Substitutions in a nanobody modelled against a fungal cytochrome b5-like protein

The starting design is a nanobody (VHH) of 113 residues that sits with all three CDR loops against its target, a cytochrome b5-like heme/steroid binding domain-containing protein from Fungi incertae sedis. Every structure and verdict on binding here is predicted by computation, and none has been measured.

Target sequence, possibly one domain of the protein: MGEYTAAEVAKHNKEDDCWVIVNGQVLDVTSFLPDHPGGKKAILLFAGKDATEEFNMLHKPDVVEKYAPESIIGTLKN

Starting design: QVQLVESGGGLVQPGRSLRLSCAASGYSIRRLIMAWYRQAPGKQRELVASINSVSYARYADSVKGRFTISRDNGKNTVYLQMNSLKPEDTAVYYCNVRFHDYWGQGTQVTVSS

The two are predicted to dock like this:
Amino acid sequence: MGEYTAAEVAKHNKEDDCWVIVNGQVLDVTSFLPDHPGGKKAILLFAGKDATEEFNMLHKPDVVEKYAPESIIGTLKN
Amino acid sequence: QVQLVESGGGLVQPGRSLRLSCAASGYSIRRLIMAWYRQAPGKQRELVASINSVSYARYADSVKGRFTISRDNGKNTVYLQMNSLKPEDTAVYYCNVRFHDYWGQGTQVTVSS
């Protein structure tokens, strides 16, 4: 899997091309948006951004691996 | 929206190979997670393999090392190479956009002596 800068992630900020950063991982959640139990709008607020703090306030640590592991495309790099 | 057409199924002997194709139309698969599922008679549909937008693949344990999922975004097509086929691989194989209700009609794979 790849390594991505925050600037690269920021380019993917639309409903049909949506990436988020969670705990140093880069997630392409474009396919997942309609299946998100909290609705796609909750994720789209963080499209192209780091959502770690908000994610961790609302989710157990294993949620990505359990429900949407295919969304993981790589890691954030500096 | 997206239309999916599977092909490449057939009747083969154990130990042989088949390559399935899934031609997508009406929408680009480039940014989608694509998957193959299978359903044997009397069983629930099960995920066999998935491939994400950066071509990273995941497999069910029962097919690891024997099956390979791949994508060709230029042809808007997903493939499943199935090697070392076993009778328990007998099923209808469906192409699907992961997390969406877009399914093809399926292609039958029968592995029998």
């Amino acid at each position: 899997m790849g390594e991505y800068t925050a600037a690269e992630v920021a380019k993917h900020n639309k409903e049909d091309d949506c990436w988020v950063i969670v705990n140093g991982q880069v997630l392409d959640v474009t396919s997942f948006l309609p299946d998100h139990p909290g609705g796609k709008k909750a994720i789209l607020l963080f499209a192209g951004k780091d959502a770690t703090e908000e994610f961790n306030m609302l989710h157990k640590p294993d949620v990505v691996e359990k429900y949407a592991p295919e969304s993981i495309i790589g890691t954030l790099k500096n | 929206q997206v239309q999916l057409v599977e092909s490449g199924g057939g009747l083969v002997q154990p130990g042989r190979s088949l390559r399935l194709s899934c031609a997508a139309s009406g929408y680009s698969i480039r940014r989608l997670i694509m998957a193959w599922y299978r359903q044997a008679p009397g069983k629930q549909r099960e995920l066999v393999a998935s491939i994400n937008s950066v071509s990273y693949a995941r497999y069910a344990d029962s097919v690891k090392g024997r099956f390979t999922i791949s994508r060709d975004n230029g042809k808007n097509t997903v493939y499943l190479q199935m090697n070392s086929l076993k009778p328990e691989d007998t099923a209808v194989y469906y192409c699907n956009v992961r997390f969406h209700d877009y399914w093809g009609q399926g292609t039958q794979v029968t592995v029998s002596s």

Numbering runs sequentially along each chain and follows no antibody scheme. In the binder's CDR1, R31 forms a salt bridge with target D17, and I33 lies against target S31 and E70. In CDR2, N52 hydrogen-bonds to the target backbone and S53 to target D28, while V54, Y56 and R58 rest on target I73, M1 and P69, respectively. In CDR3, R98 pairs with target E70, and F99 and H100 cover the target's helical stretch from S31 to D35.

Each design is made from the best one so far, called the reference, and compared with it. All substitutions are in the binder.

Problem 1. F99 in CDR3 lays its ring against target S31, F32, D35 and A68. What does F99I do?

Solution. The modelled interface deteriorates sharply, and the starting design remains the reference. The binder can no longer be placed with confidence, so no new contacts can be assigned. Isoleucine is hydrophobic too, which suggests that the ring's flat shape or reach matters here.

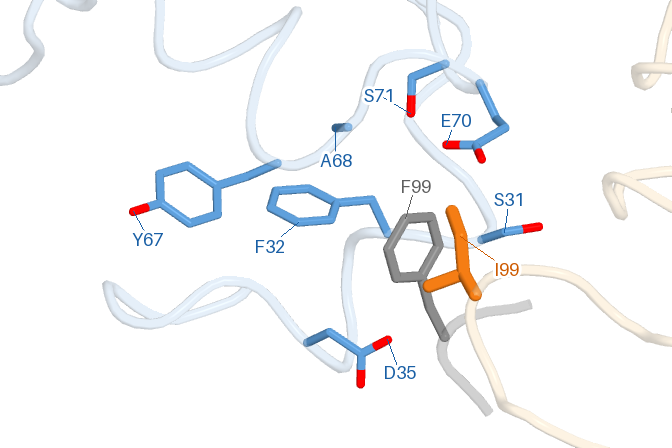
F99I is shown with the old side chain in gray, the new in orange, and target S31, F32, D35, A68 and E70 in blue. Dashes in these pictures mark polar contacts in a single prediction; the text follows the consensus of the predictions, so the two can differ.

Problem 2. Y27 in CDR1 grazes target D16, and N52 in CDR2 hydrogen-bonds to the backbone of target E70 and I72. How does Y27F+N52D fare?

Solution. It is far inferior by the score and is dropped. No reliable pose emerges. Aspartate lacks the amide hydrogens that asparagine can donate and brings negative charge near target E70, a plausible cause, although the two substitutions are not separated.

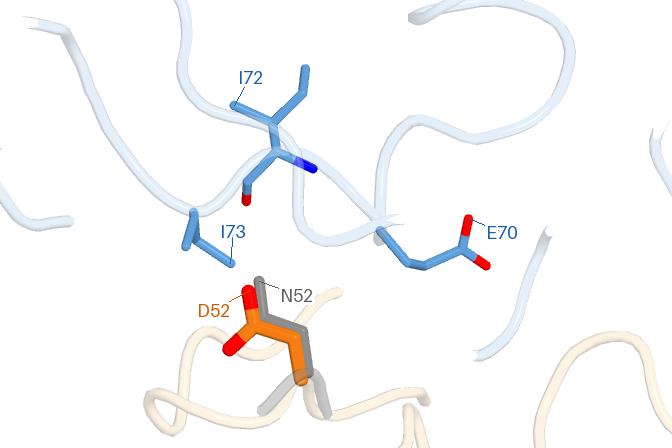
N52D is overlaid on the reference pose beside target E70, I72 and I73.

Problem 3. The patch under binder F99 includes the acidic target D35 as well as S31, F32 and A68. What follows from F99K?

Solution. The calculation strongly disfavors it, so F99 stays. The binder's placement becomes uncertain. Any attraction to target D35 apparently cannot make up for exchanging a ring for a flexible, charged chain.

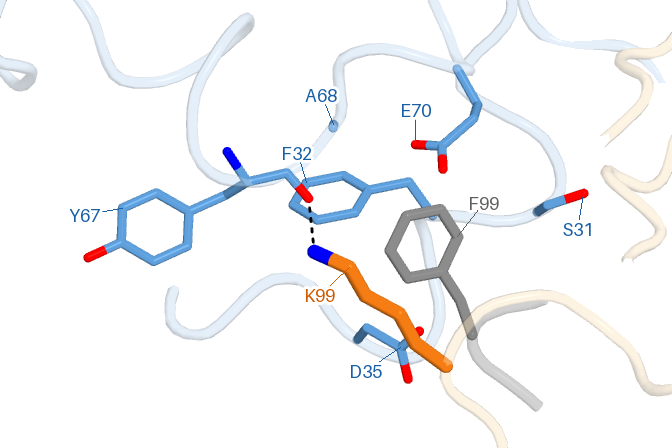
F99K appears with target S31, F32, D35, Y67, A68 and E70.

Problem 4. In CDR2, Y56 rests on target M1 and R58 on target P69. What is the effect of Y56I+R58V?

Solution. The pair is predicted to be highly deleterious and is discarded. The model offers no trustworthy contacts. Both replacements are shorter and beta-branched, so they may fail to reach their partners, but either could be responsible.

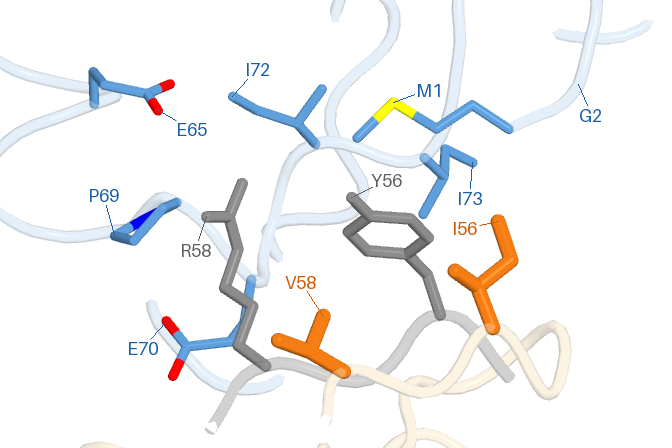
Y56I+R58V is drawn with nearby target residues, including M1, P69, E70 and I72.

Problem 5. Y56R changes only the CDR2 tyrosine that lies on target M1. How does it compare with the reference?

Solution. It is inferior by the score, and Y56 is retained. Where the arginine would sit is unclear. Methionine often packs well against aromatic rings, and a charged group is probably a poorer partner.

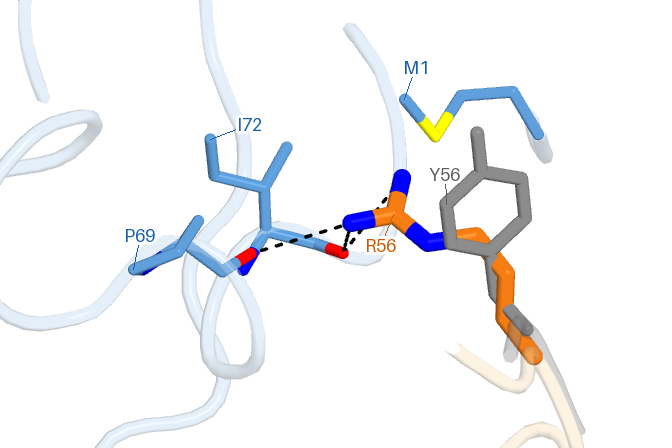
Y56R is shown near target M1, P69 and I72.

Problem 6. H100 in CDR3 hydrogen-bonds to the backbone of target S31 and leans on target S31 and P34. What happens with H100S?

Solution. The modelled interface deteriorates greatly, leaving the reference unchanged. No dependable binding mode is found. Serine can form hydrogen bonds, but it is probably too short to reach that backbone and cover the proline.

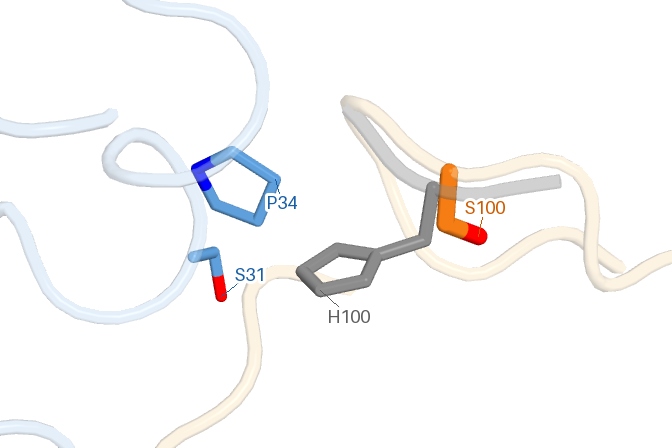
H100S is shown beside target S31 and P34.

Problem 7. In CDR2, S50 makes only glancing contact with target E70, while N52 bonds to the backbone of target E70 and I72. What does S50L+N52L do?

Solution. This design is heavily disfavored by the calculation and set aside. Its pose is unresolved. A leucine side chain cannot make hydrogen bonds at position 52, and added bulk at 50 may crowd target E70. Either or both could explain the loss.

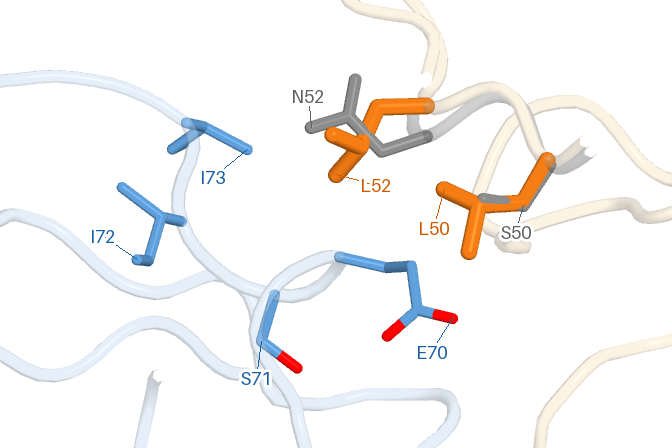
S50L+N52L is laid onto the reference pose with target E70, S71, I72 and I73.

Problem 8. I33 in CDR1 lies against target S31 and E70, and its backbone hydrogen-bonds to that serine. How does I33D fare?

Solution. By the score it is far inferior, so I33 stays. The complex cannot be modelled with confidence. Aspartate likely sacrifices nonpolar packing while setting a like charge next to target E70.

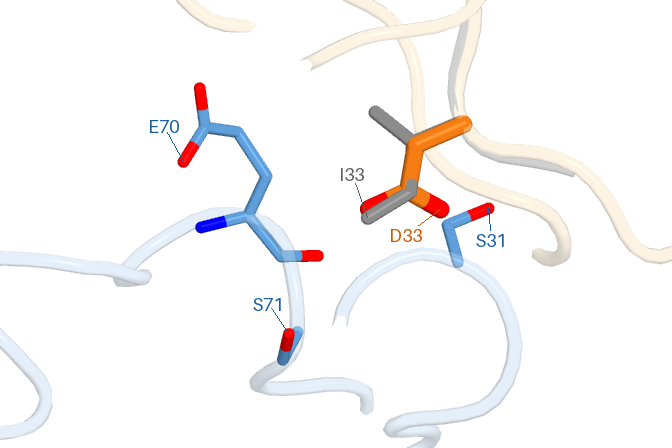
I33D is overlaid on the reference pose near target S31, E70 and S71.

Problem 9. Binder R58 touches target P69, and binder H100 engages target S31 and P34. What is predicted for R58K+H100T?

Solution. It is predicted to be severely deleterious and is not kept. No credible pose is available. Lysine preserves the charge and much of the length at 58, so the short threonine is the likelier cause, by analogy with H100S, though this design cannot prove it.

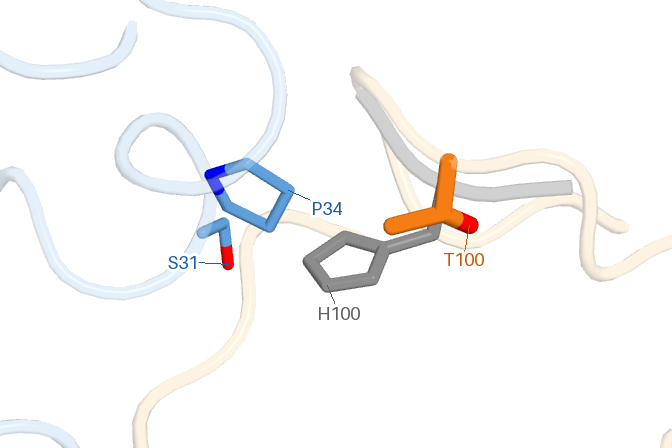
H100T is drawn with target S31 and P34.

Problem 10. I33S puts a small, uncharged polar residue where the binder's isoleucine meets target S31 and E70. What is the result?

Solution. The modelled interface deteriorates, and the reference stands. The new contacts are uncertain. Serine and aspartate both retain a backbone able to hydrogen-bond, so their results suggest that isoleucine's nonpolar bulk matters in its own right.

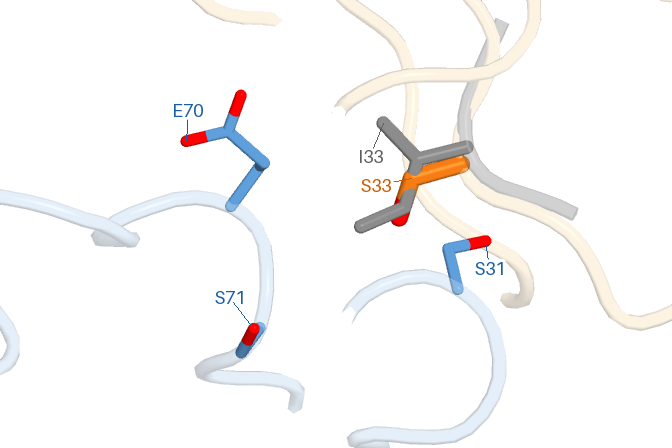
I33S appears beside target S31, E70 and S71.

Problem 11. Binder H100 combines packing against target S31 and P34 with a hydrogen bond to the S31 backbone. What does H100L do?

Solution. The calculation disfavors it by a wide margin, and it is rejected. The binder has no well-defined placement. Leucine is close to histidine in size but has no polar group, which points to the hydrogen bond as important.

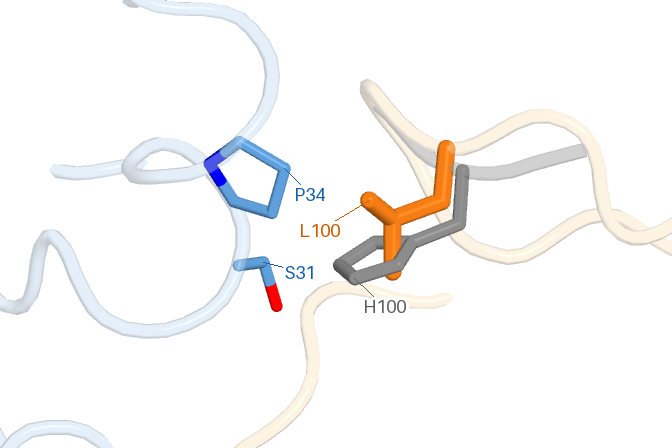
H100L is shown with target S31 and P34.

Problem 12. F99S exchanges the CDR3 ring lying on target S31, F32, D35 and A68 for a hydroxyl group. How does it compare?

Solution. It is much inferior by the score and goes no further. The prediction settles on no reliable pose. Serine probably leaves the patch uncovered, in keeping with the preference for a ring suggested by F99I and F99K.

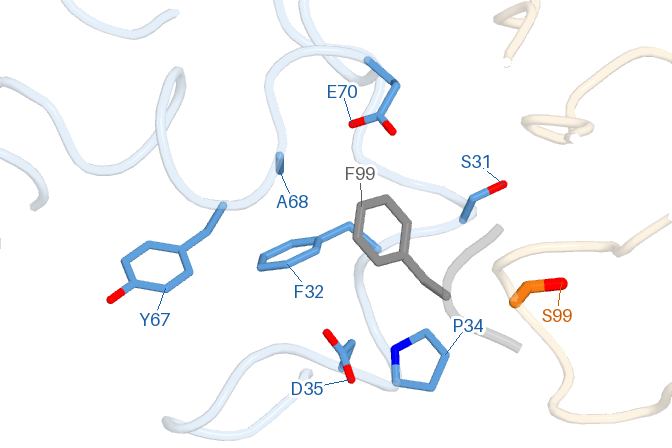
F99S is laid onto the reference pose among target residues including S31, F32, D35 and A68.

Problem 13. H100Q places an amide at the CDR3 position that bonds to the target S31 backbone and touches target S31 and P34. What happens?

Solution. The modelled interface improves, and this design becomes the reference. Q100 keeps the hydrogen bond and the contact with target P34, although it no longer packs against target S31. Glutamine plausibly offers both the reach that serine and threonine lack and the donor that leucine lacks. The contacts do not explain why it surpasses histidine.

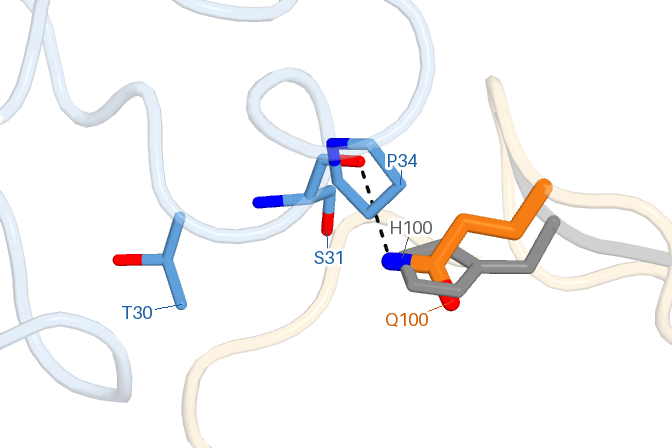
H100Q is drawn beside target T30, S31 and P34.

Problem 14. R31 in CDR1 lies against D17 in a target loop and forms a salt bridge with it. What is the effect of adding R31H?

Solution. The substitution is predicted to be beneficial and joins H100Q in the reference. Binder H31 still rests on target D17, with a hydrogen bond in place of the salt bridge. Elsewhere, binder F99 loses its contact with target D35. A compact polar partner seems to suffice for D17, though the source of the gain is not evident.

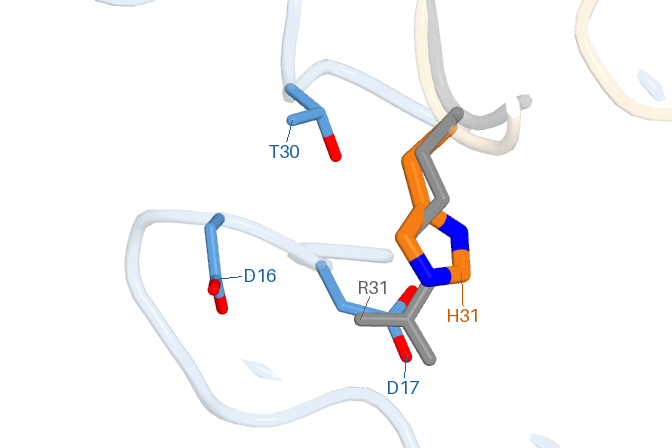
R31H is shown near target D16, D17 and T30.

Problem 15. Y27 in CDR1 brushes target D16, and F99 in CDR3 now sits on target S31, F32 and A68. How does Y27R+F99H fare?

Solution. It is superior by the score, and both substitutions enter the reference. Binder R27 only skims target D16 and T30. Binder H99 gives up the contact with target S31, lies against target F32, D35 and A68, and hydrogen-bonds to D35. Unlike isoleucine, lysine or serine, histidine preserves a flat ring, and it adds a polar nitrogen, which may explain the gain. Arginine near the acidic target loop could also help, so neither substitution can take sole credit.

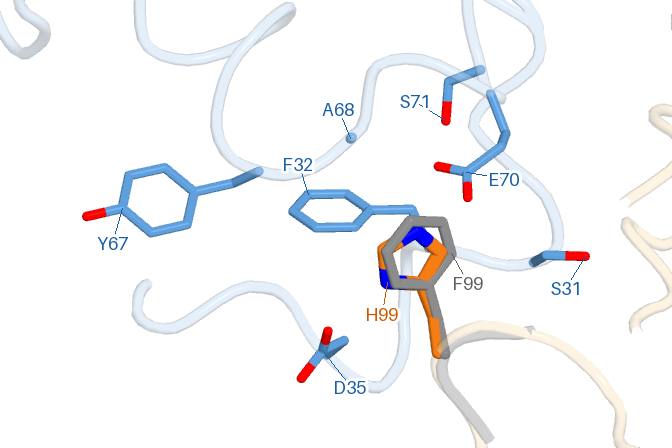
F99H appears among target residues including S31, F32, D35 and A68.

Problem 16. V97 in CDR3 has only marginal contact with target S31. What follows from V97Y?

Solution. The modelled interface deteriorates badly, so V97 is retained. No firm placement is obtained. The much larger tyrosine may crowd the target or shift the neighbouring CDR3 residues, but valine's faint contact does not itself account for the result.

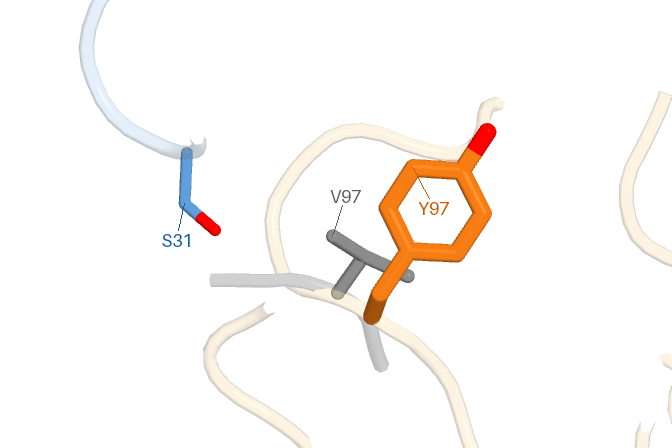
V97Y is shown with target S31.

Problem 17. In CDR2, S53 hydrogen-bonds to target D28 and V54 rests on target I73. What does S53K+V54I do?

Solution. The pair is strongly disfavored by the calculation, and the reference holds. Its contacts cannot be read reliably. Although lysine complements the charge of target D28, it may be too long for the space serine occupies. The extra bulk at 54 could contribute as well.

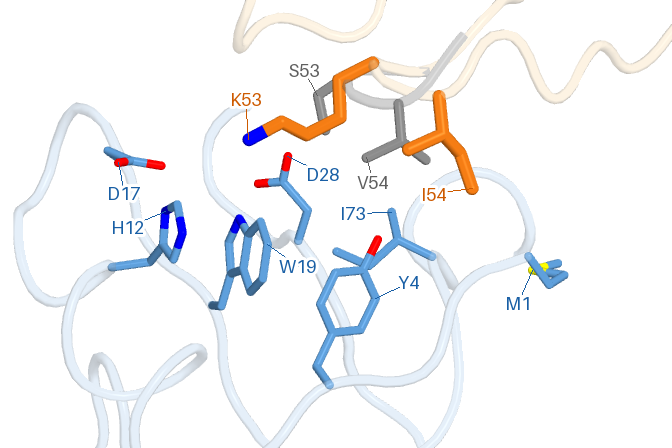
S53K+V54I is drawn with target residues including Y4, W19, D28 and I73.

The best design overall carries Y27R+R31H+F99H+H100Q. It is far superior to the starting design by the score, and its interface is predicted with confidence. In this model, binder H31 lies against target D17 and T30, without the hydrogen bond seen earlier.

Final design: QVQLVESGGGLVQPGRSLRLSCAASGRSIRHLIMAWYRQAPGKQRELVASINSVSYARYADSVKGRFTISRDNGKNTVYLQMNSLKPEDTAVYYCNVRHQDYWGQGTQVTVSS

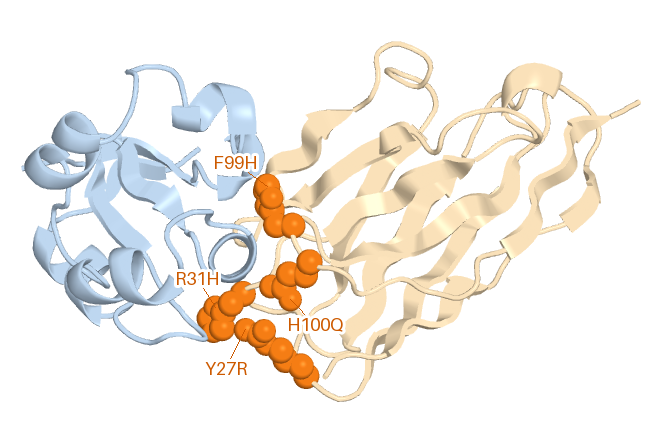
The whole final complex is shown with the target in pale blue, the binder in pale orange, and the side chains of Y27R+R31H+F99H+H100Q as orange spheres.

Against this target, the predictions favor a CDR3 that combines packing with hydrogen bonding. They prefer a flat ring at binder position 99 over target F32, D35 and A68, with histidine in the best design, and a polar side chain at 100 long enough to reach the target S31 backbone, best of all glutamine. R98 pairs with target E70, though it is never varied. In CDR1 they favor nonpolar isoleucine at 33 and histidine over arginine at 31, and they accommodate arginine at 27.

In CDR2 they favor the original residues: N52 and S53 for hydrogen bonds, an aromatic Y56 on target M1, and V54 and R58 for packing, although only position 56 is tested alone. They disfavor losing the ring at 99, short or nonpolar residues at 100, small polar or acidic residues at 33, and a bulky tyrosine at 97. Although the site is rich in acidic residues, added positive charge does not appear to make up for a poor fit.